Designing a minibinder for a DUF2922 protein

An arginine sits on a loop at the target site, offering both a long charged side chain and a backbone that can take hydrogen bonds. Beside it, a helix and neighboring strands form a largely nonpolar surface. The target is a DUF2922 domain-containing protein from Bacillota, possibly just one domain of it.

Target sequence: MDVVRTLELRFANEAGRTVTIRVAEPRENLTAAEIEAAMNAIVDADVFISAGGDLVEPVGARLVAREVTEYEFGA

Starting binder, a helical protein of 91 residues: MKLVKSAENLFKAFAIVFKKDEKVFKELEKLGKSFIKLAEKLAKKNPEKAEKVIRKYARYLIAAMEKKISEKDFKKLAKKLIKEMEKELKQ

Modelled complex:
């Protein structure tokens, strides 16, 4: 069973657009508090440049898990 | 200086969310601590150069989190920045 996990960190930028940083294969057992702390650290770094300006604040995060099962017939 | 603290905060974010392969993580943690220590020293001597180096480091960290560059490539790039800072501190 293969599961691929991506943690999507969503921020608002100065233009009011949502910018997403996608963390590949994030640490397991991340708490909401840890995710929020990481997102605030990224905003506070003030060094990430997007097309719409600097990141202003976190707006959300989600963990996306993709599972692929392949079925073979008559092989 | 605020920029050095921003780099420390970005590394903390990286450390919180990055995949736990213990050997790779420990190497990256040591590299990050070395980078921040040198960046603090450089910021006192040449704040403009420190800013440029810290911004490059930040971009490499985010790229690594997104797997746009490999961990191996990140280590190579970060070590290059460390050498650049060491050169500047010798002058």

Every structure and effect described here comes from a computed prediction of the interface, not from measurement.

At the start, the binder's first helix lies against the target's helix and reaches that arginine, Arg27. Its third helix meets target Ile21, Ala24, Val47 and Phe48. Each round makes one or more swaps in the parent, the best binder so far.

Round 1. Problem: What does Ile16Tyr + Met65Arg + Glu66Val do across the first and third helices? Solution: Computed binding goes down, and the parent stays. Binder Ile16 normally rests on target Glu34, Ala37 and Ala38, Met65 bonds backbone to backbone with target Ala24, and Glu66 touches target Ile21. The variant cannot be placed reliably, so no single swap can be blamed.

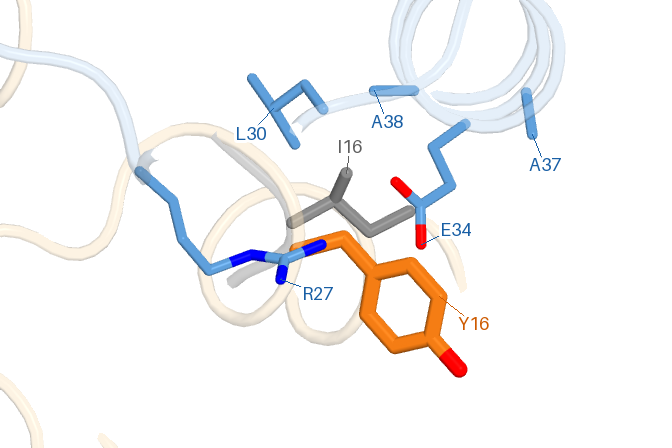
Ile16Tyr is shown with the old side chain gray, the new one orange, and target residues including Arg27, Glu34 and Ala38 blue. These views use one predicted model apiece and draw its polar contacts as dashes; the text follows the consensus of the predictions, so the two can differ.

Round 2. Problem: How does Ala64Val, in the third helix, fare? Solution: It comes out ahead in the prediction and becomes the parent. Neither side chain holds a steady target contact, so the effect is probably indirect. Binder Arg55 and Ile62 gain contacts with target Phe48 and Ile49 respectively, while binder Leu10 loosens.

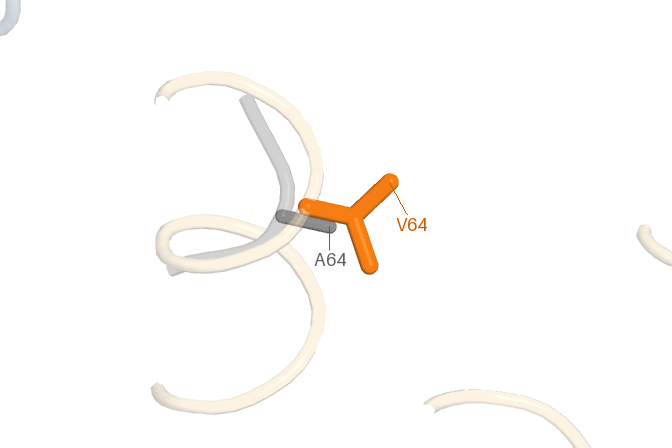
Ala64Val is shown with no target residue near enough to draw.

Round 3. Problem: What follows from Ser6Ala + Leu10Phe + Glu66Leu? Solution: Predicted binding is greatly reduced, and the set is dropped. In the parent, Ser6 and Glu66 hydrogen-bond to the backbone of target Ala45 and Arg22. Nonpolar side chains cannot make such bonds, but without a dependable model of the variant, that explanation is tentative.

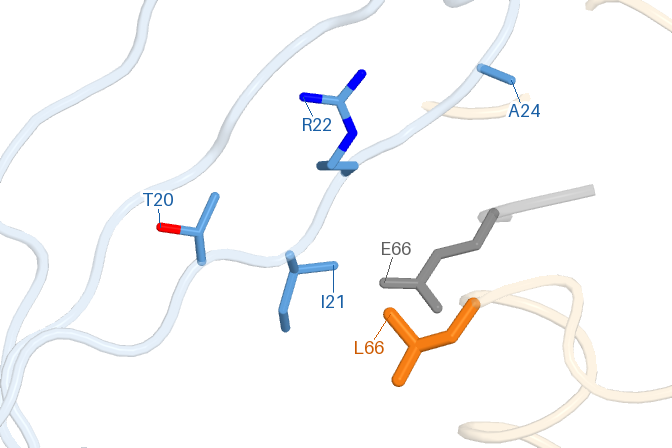
Glu66Leu appears beside target Thr20, Ile21, Arg22 and Ala24.

Round 4. Problem: How does Leu10Tyr + Met65Gln compare with the parent? Solution: The pair is strongly disfavored by the calculation and is discarded. Binder Leu10 only grazes target Ile42, Ala45 and Val47, while Met65 bonds to target Ala24. Tyrosine may be too bulky for that patch, though the variant's placement is too uncertain to tell.

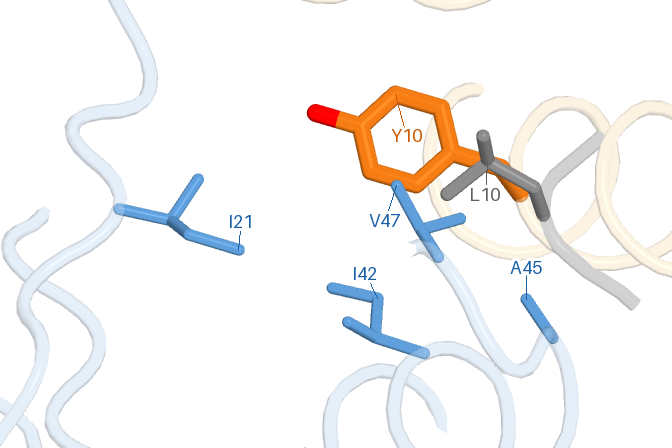
Leu10Tyr is drawn with target Ile21, Ile42, Ala45 and Val47.

Round 5. Problem: Does Ser6Asn, early in the first helix, change anything? Solution: Predicted binding is essentially unchanged, so serine stays. Both small polar residues touch target Ala45 and hydrogen-bond to its backbone, apparently doing the same job.

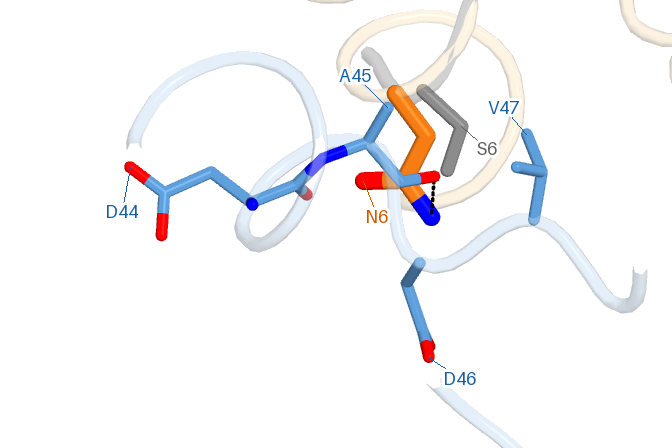
Ser6Asn appears with target Asp44, Ala45, Asp46 and Val47.

Round 6. Problem: What comes of moving a side-chain branch with Leu10Ile? Solution: The prediction is about level, and leucine remains. Isoleucine sits closer against target Ile42 and Ala45, and binder Ile62 reaches target Ile21, yet these added contacts bring no clear gain.

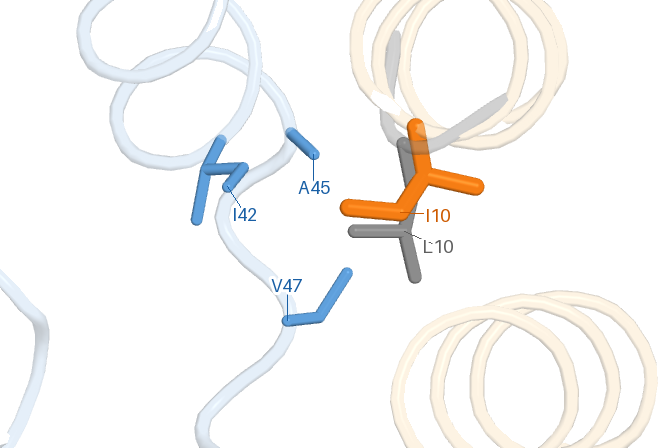
Leu10Ile is shown near target Ile42, Ala45 and Val47.

Round 7. Problem: How does the third helix take the larger side chain of Met65Trp? Solution: The swap is computed to be unfavorable and is left out. Tryptophan keeps the backbone bond to target Ala24 and reaches target Ile42, but binder Glu66 loses target Ile21. The large ring may disturb the neighboring fit.

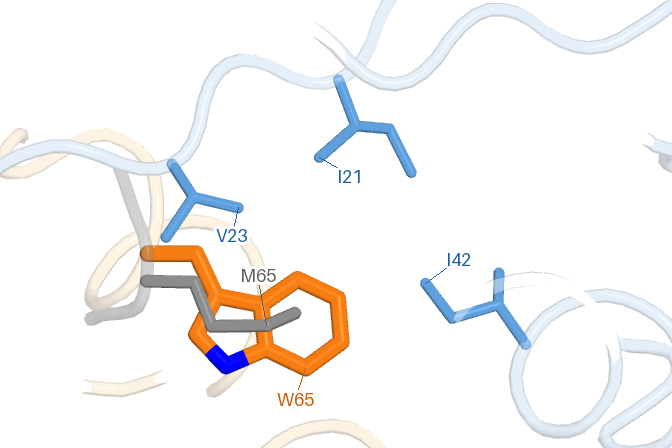
Met65Trp is drawn with target Ile21, Val23 and Ile42.

Round 8. Problem: What does Leu3Met do near the binder's amino terminus? Solution: Computed binding holds steady, and the parent is retained. Leucine rests on target Phe48, whereas methionine finds no lasting partner, suggesting that this contact contributes little.

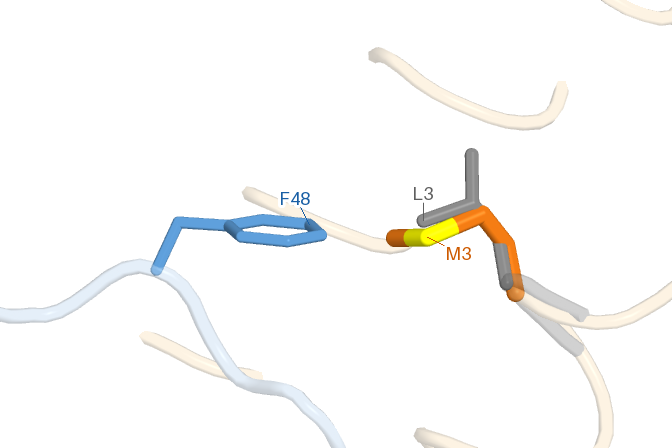
Leu3Met appears with target Phe48.

Round 9. Problem: What happens with Phe18Lys, in the loop after the first helix? Solution: Predicted binding is improved, and lysine is carried forward. Phenylalanine only brushes target Arg27, but lysine hydrogen-bonds to the backbone of target Ala24. Binder Lys19 also gains a backbone bond with target Glu25, and binder Val17 reaches target Leu7. A flexible polar residue seems to help the loop settle along the target's backbone.

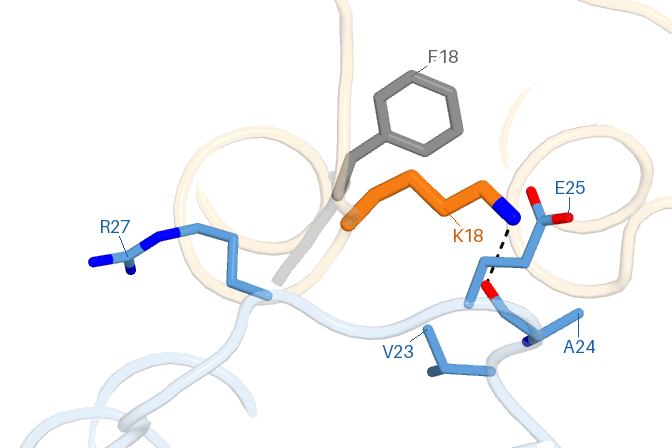
Phe18Lys is shown with target Val23, Ala24, Glu25 and Arg27.

Round 10. Problem: How does the smaller, more polar side chain of Ile16Thr fare? Solution: It comes out about even in the prediction and is not adopted. The backbone bond to target Arg27 and the contact with target Glu34 survive. Packing against target Ala37 and Ala38 disappears, apparently at little cost.

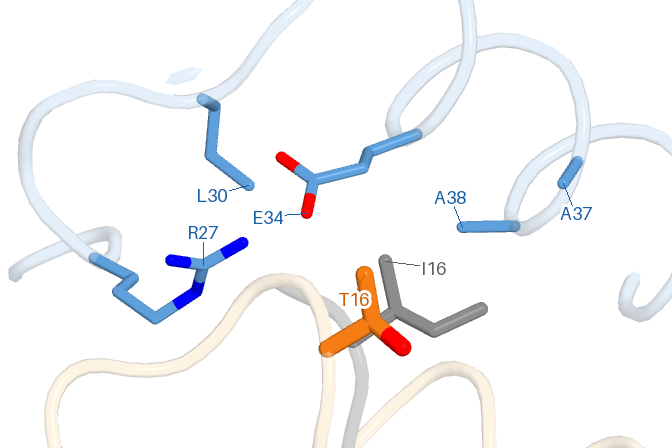
Ile16Thr is drawn with target Arg27, Leu30, Glu34, Ala37 and Ala38.

Round 11. Problem: Does Arg55Lys, in the third helix, matter? Solution: The calculation shows no clear preference, so arginine stays. Lysine preserves the charge but only skims target Phe48, which arginine lies against. That packing appears dispensable.

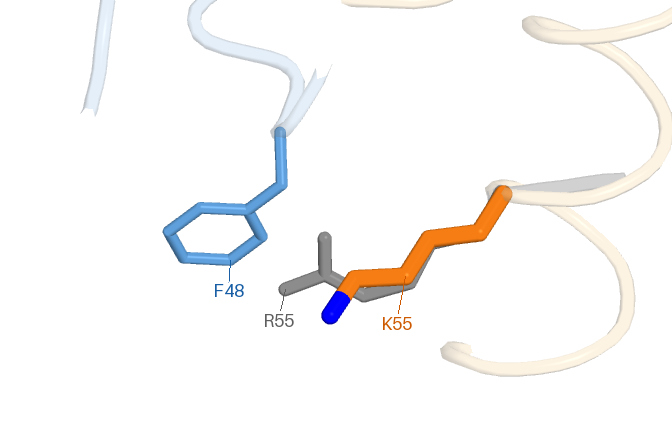
Arg55Lys appears beside target Phe48.

Round 12. Problem: What is the effect of Lys18Gln + Met65Ile + Glu66Leu? Solution: Computed binding goes down sharply, and the parent stands. Glutamine preserves the bond to target Ala24, but Ile65 loses its own backbone bond to that residue. Leu66 touches target Ile21 and Val23 while giving up the bond to target Arg22. The third-helix losses are plausible causes, though neither is isolated.

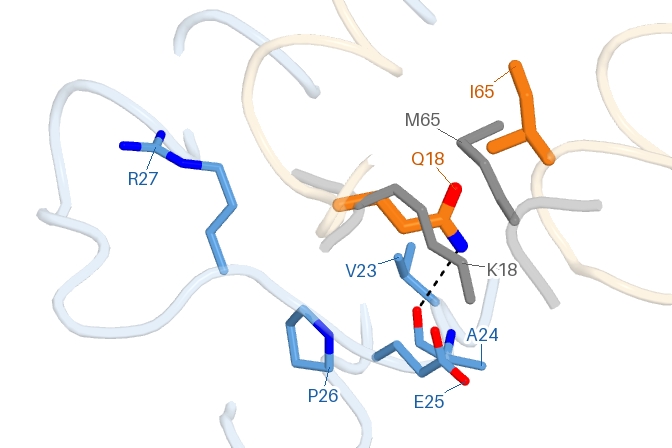
Lys18Gln + Met65Ile is shown with target Val23 through Arg27.

Round 13. Problem: How do three nonpolar replacements, Ser6Ile + Lys19Phe + Arg55Ile, perform? Solution: They come out far behind in the prediction and are rejected. Ile6 still touches target Ala45 but lacks serine's hydrogen bond. Phe19 loses the backbone bond to target Glu25 and a salt bridge to target Glu28, and Ile55 leaves target Phe48. The lost polar links may account for the drop.

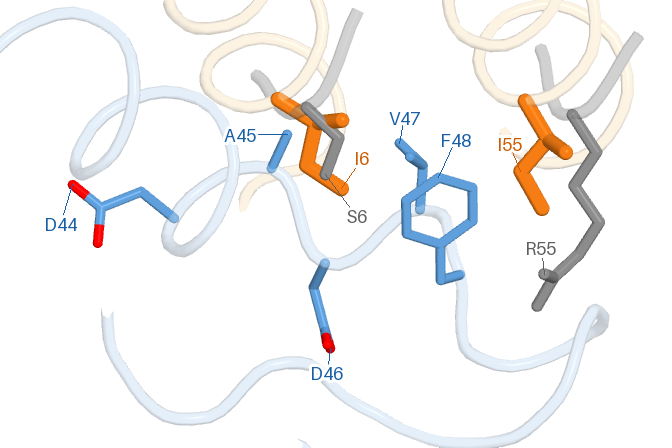
Ser6Ile + Arg55Ile is drawn with target Asp44 through Phe48.

Round 14. Problem: What results from Ile16Lys + Lys18Phe? Solution: The pair is disfavored by the calculation and is set aside. Lys16 keeps the backbone bond to target Arg27 but sheds isoleucine's packing on the target helix. Phe18 loses the bond to target Ala24. Round 9 points toward position 18, although both swaps may contribute.

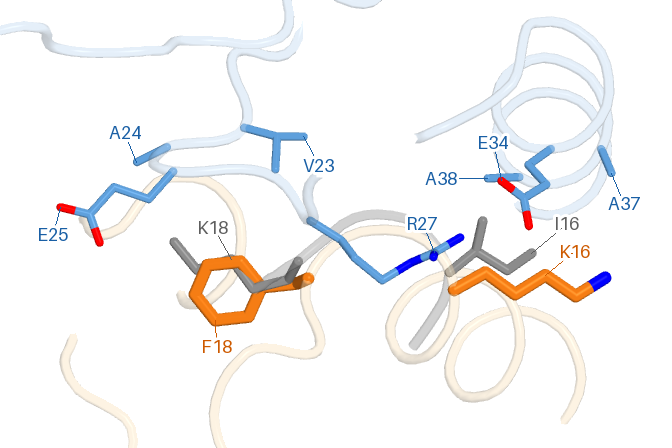
Ile16Lys + Lys18Phe appears with target residues including Ala24, Arg27 and Glu34.

Round 15. Problem: What does Ala58Met + Glu66Gln do in the third helix? Solution: Computed binding goes up, and both swaps enter the parent. Where alanine scarcely reaches target Val47, methionine lies against it and target Ala45. Gln66 keeps contact with target Ile21 but loses target Arg22. Better filling of the nonpolar patch may outweigh that loss, but the credit cannot be divided.

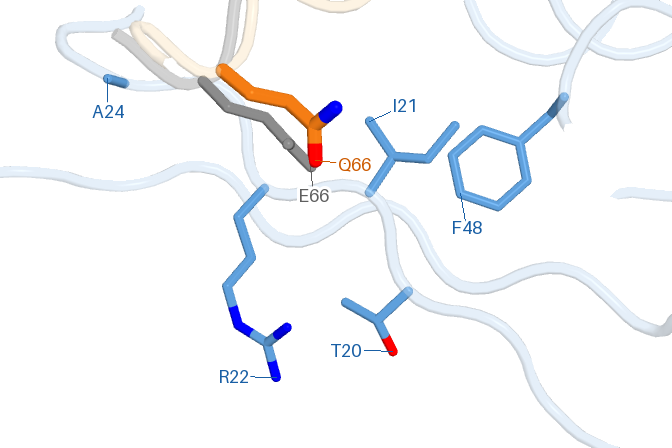
Glu66Gln is shown with target Thr20, Ile21, Arg22, Ala24 and Phe48.

Round 16. Problem: How does Lys18Phe fare alone in this parent? Solution: Predicted binding is greatly reduced, so lysine stays. Phenylalanine gives up the packing on target Val23 and the bond to target Ala24, and binder Lys67 loses its salt bridge to target Glu25. This supports the idea that Lys18 anchors the binder's loop.

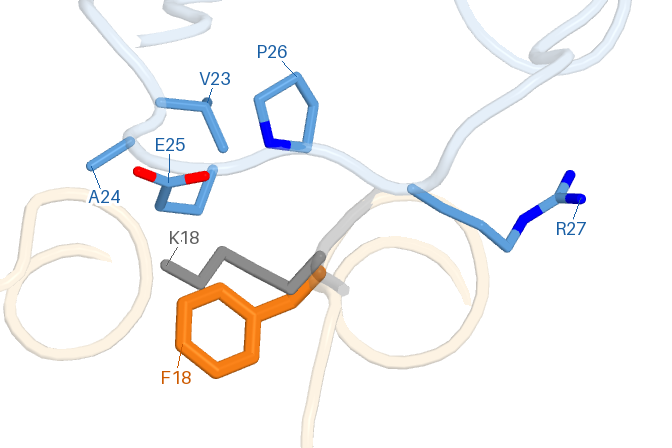
Lys18Phe is drawn with target Val23 through Arg27.

Round 17. Problem: What comes of Ser6Asn + Val17Leu + Ile62Leu? Solution: The set is computed to be favorable and becomes the parent. Leu17 keeps valine's backbone bond to target Arg27 and nestles among target Val23, Leu30, Ile35 and Ala38. Leu62 replaces glancing contacts with packing on target Ile21, Ile42 and Phe48, while Asn6 bonds to the backbone of target Asp44. Since Ser6Asn is neutral in an earlier parent, the leucines' fit to nonpolar surfaces is the likelier cause.

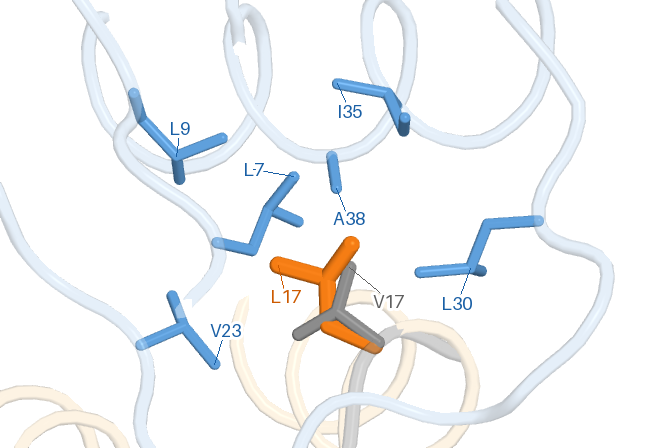
Val17Leu appears with target Leu7, Leu9, Val23, Leu30, Ile35 and Ala38.

Round 18. Problem: What happens when Lys19Pro stiffens the binder's loop? Solution: Computed binding goes down steeply, and lysine is retained. Proline touches target Glu25, Pro26 and Arg27, but the backbone bond to Glu25 vanishes, probably because proline has no amide hydrogen to donate. Binder Leu17 also slips away from target Leu30 and Ile35.

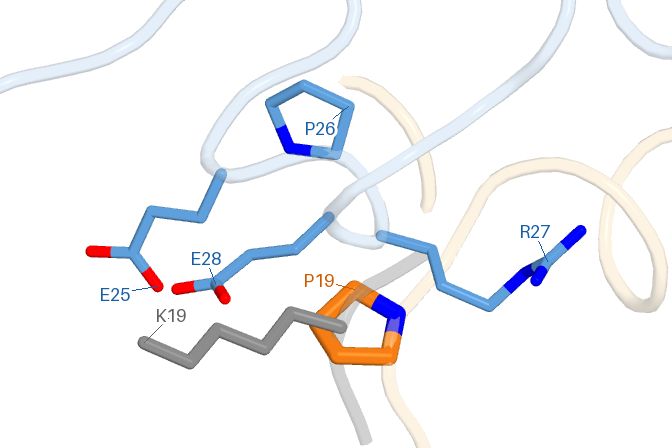
Lys19Pro is shown with target Glu25, Pro26, Arg27 and Glu28.

Round 19. Problem: How does Lys19Pro + Phe25Gln + Arg55Lys compare? Solution: It comes out far behind in the prediction and is not kept. The backbone bond to target Glu25 is again missing, and Lys55 lacks arginine's links to target Asp46 and Val47. Binder position 25, in the second helix, has no steady target contact either way. Given round 18, proline alone could explain the result.

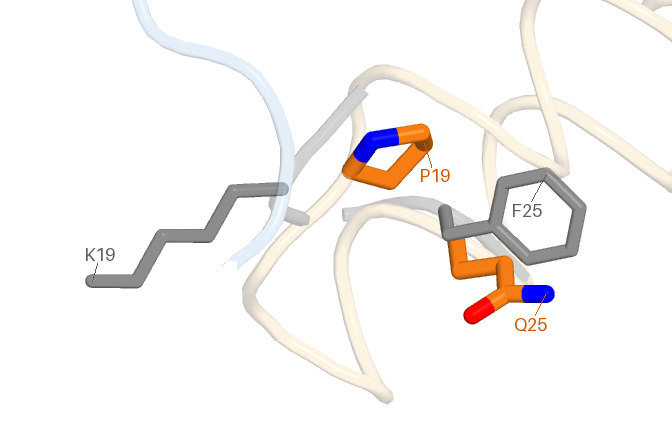
Lys19Pro + Phe25Gln is shown with the old binder overlaid on the new pose and no target residue near enough to draw.

The best design is the one from round 17, which comes out far ahead of the start in the prediction and has a confidently modelled interface. It carries Ser6Asn + Val17Leu + Phe18Lys + Ala58Met + Ile62Leu + Ala64Val + Glu66Gln.

Final sequence: MKLVKNAENLFKAFAILKKKDEKVFKELEKLGKSFIKLAEKLAKKNPEKAEKVIRKYMRYLLAVMQKKISEKDFKKLAKKLIKEMEKELKQ

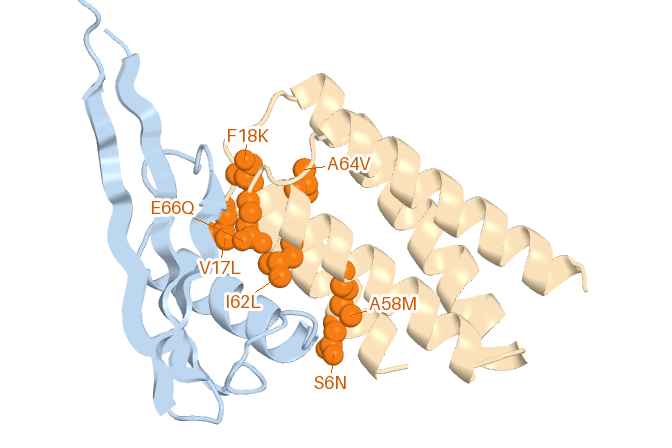
The whole final complex shows the target in pale blue and the binder in pale orange, with side chains that differ from the start as orange spheres.

The predictions favor a binder that hydrogen-bonds along the target's backbone from Ala24 to Arg27. Binder positions 16 to 19 and 65 supply these bonds, with lysine preferred at 18 and 19 and methionine at 65, while binder Lys67 pairs with target Glu25. They also favor aliphatic side chains on the nonpolar surface: leucine at binder positions 17 and 62 and methionine at 58, though each is supported only in combination. Valine at 64 appears to help indirectly.

Some binder positions allow a choice: serine or asparagine at 6, leucine or isoleucine at 10, and isoleucine or threonine at 16. The clearest things to avoid are phenylalanine at 18, proline at 19 and tryptophan at 65. Aromatic residues at 10 and nonpolar residues at 6 or 66 are also suspect, although they appear only within disfavored combinations. Added packing is most likely to improve predicted binding when the backbone bonds along the target's loop stay intact.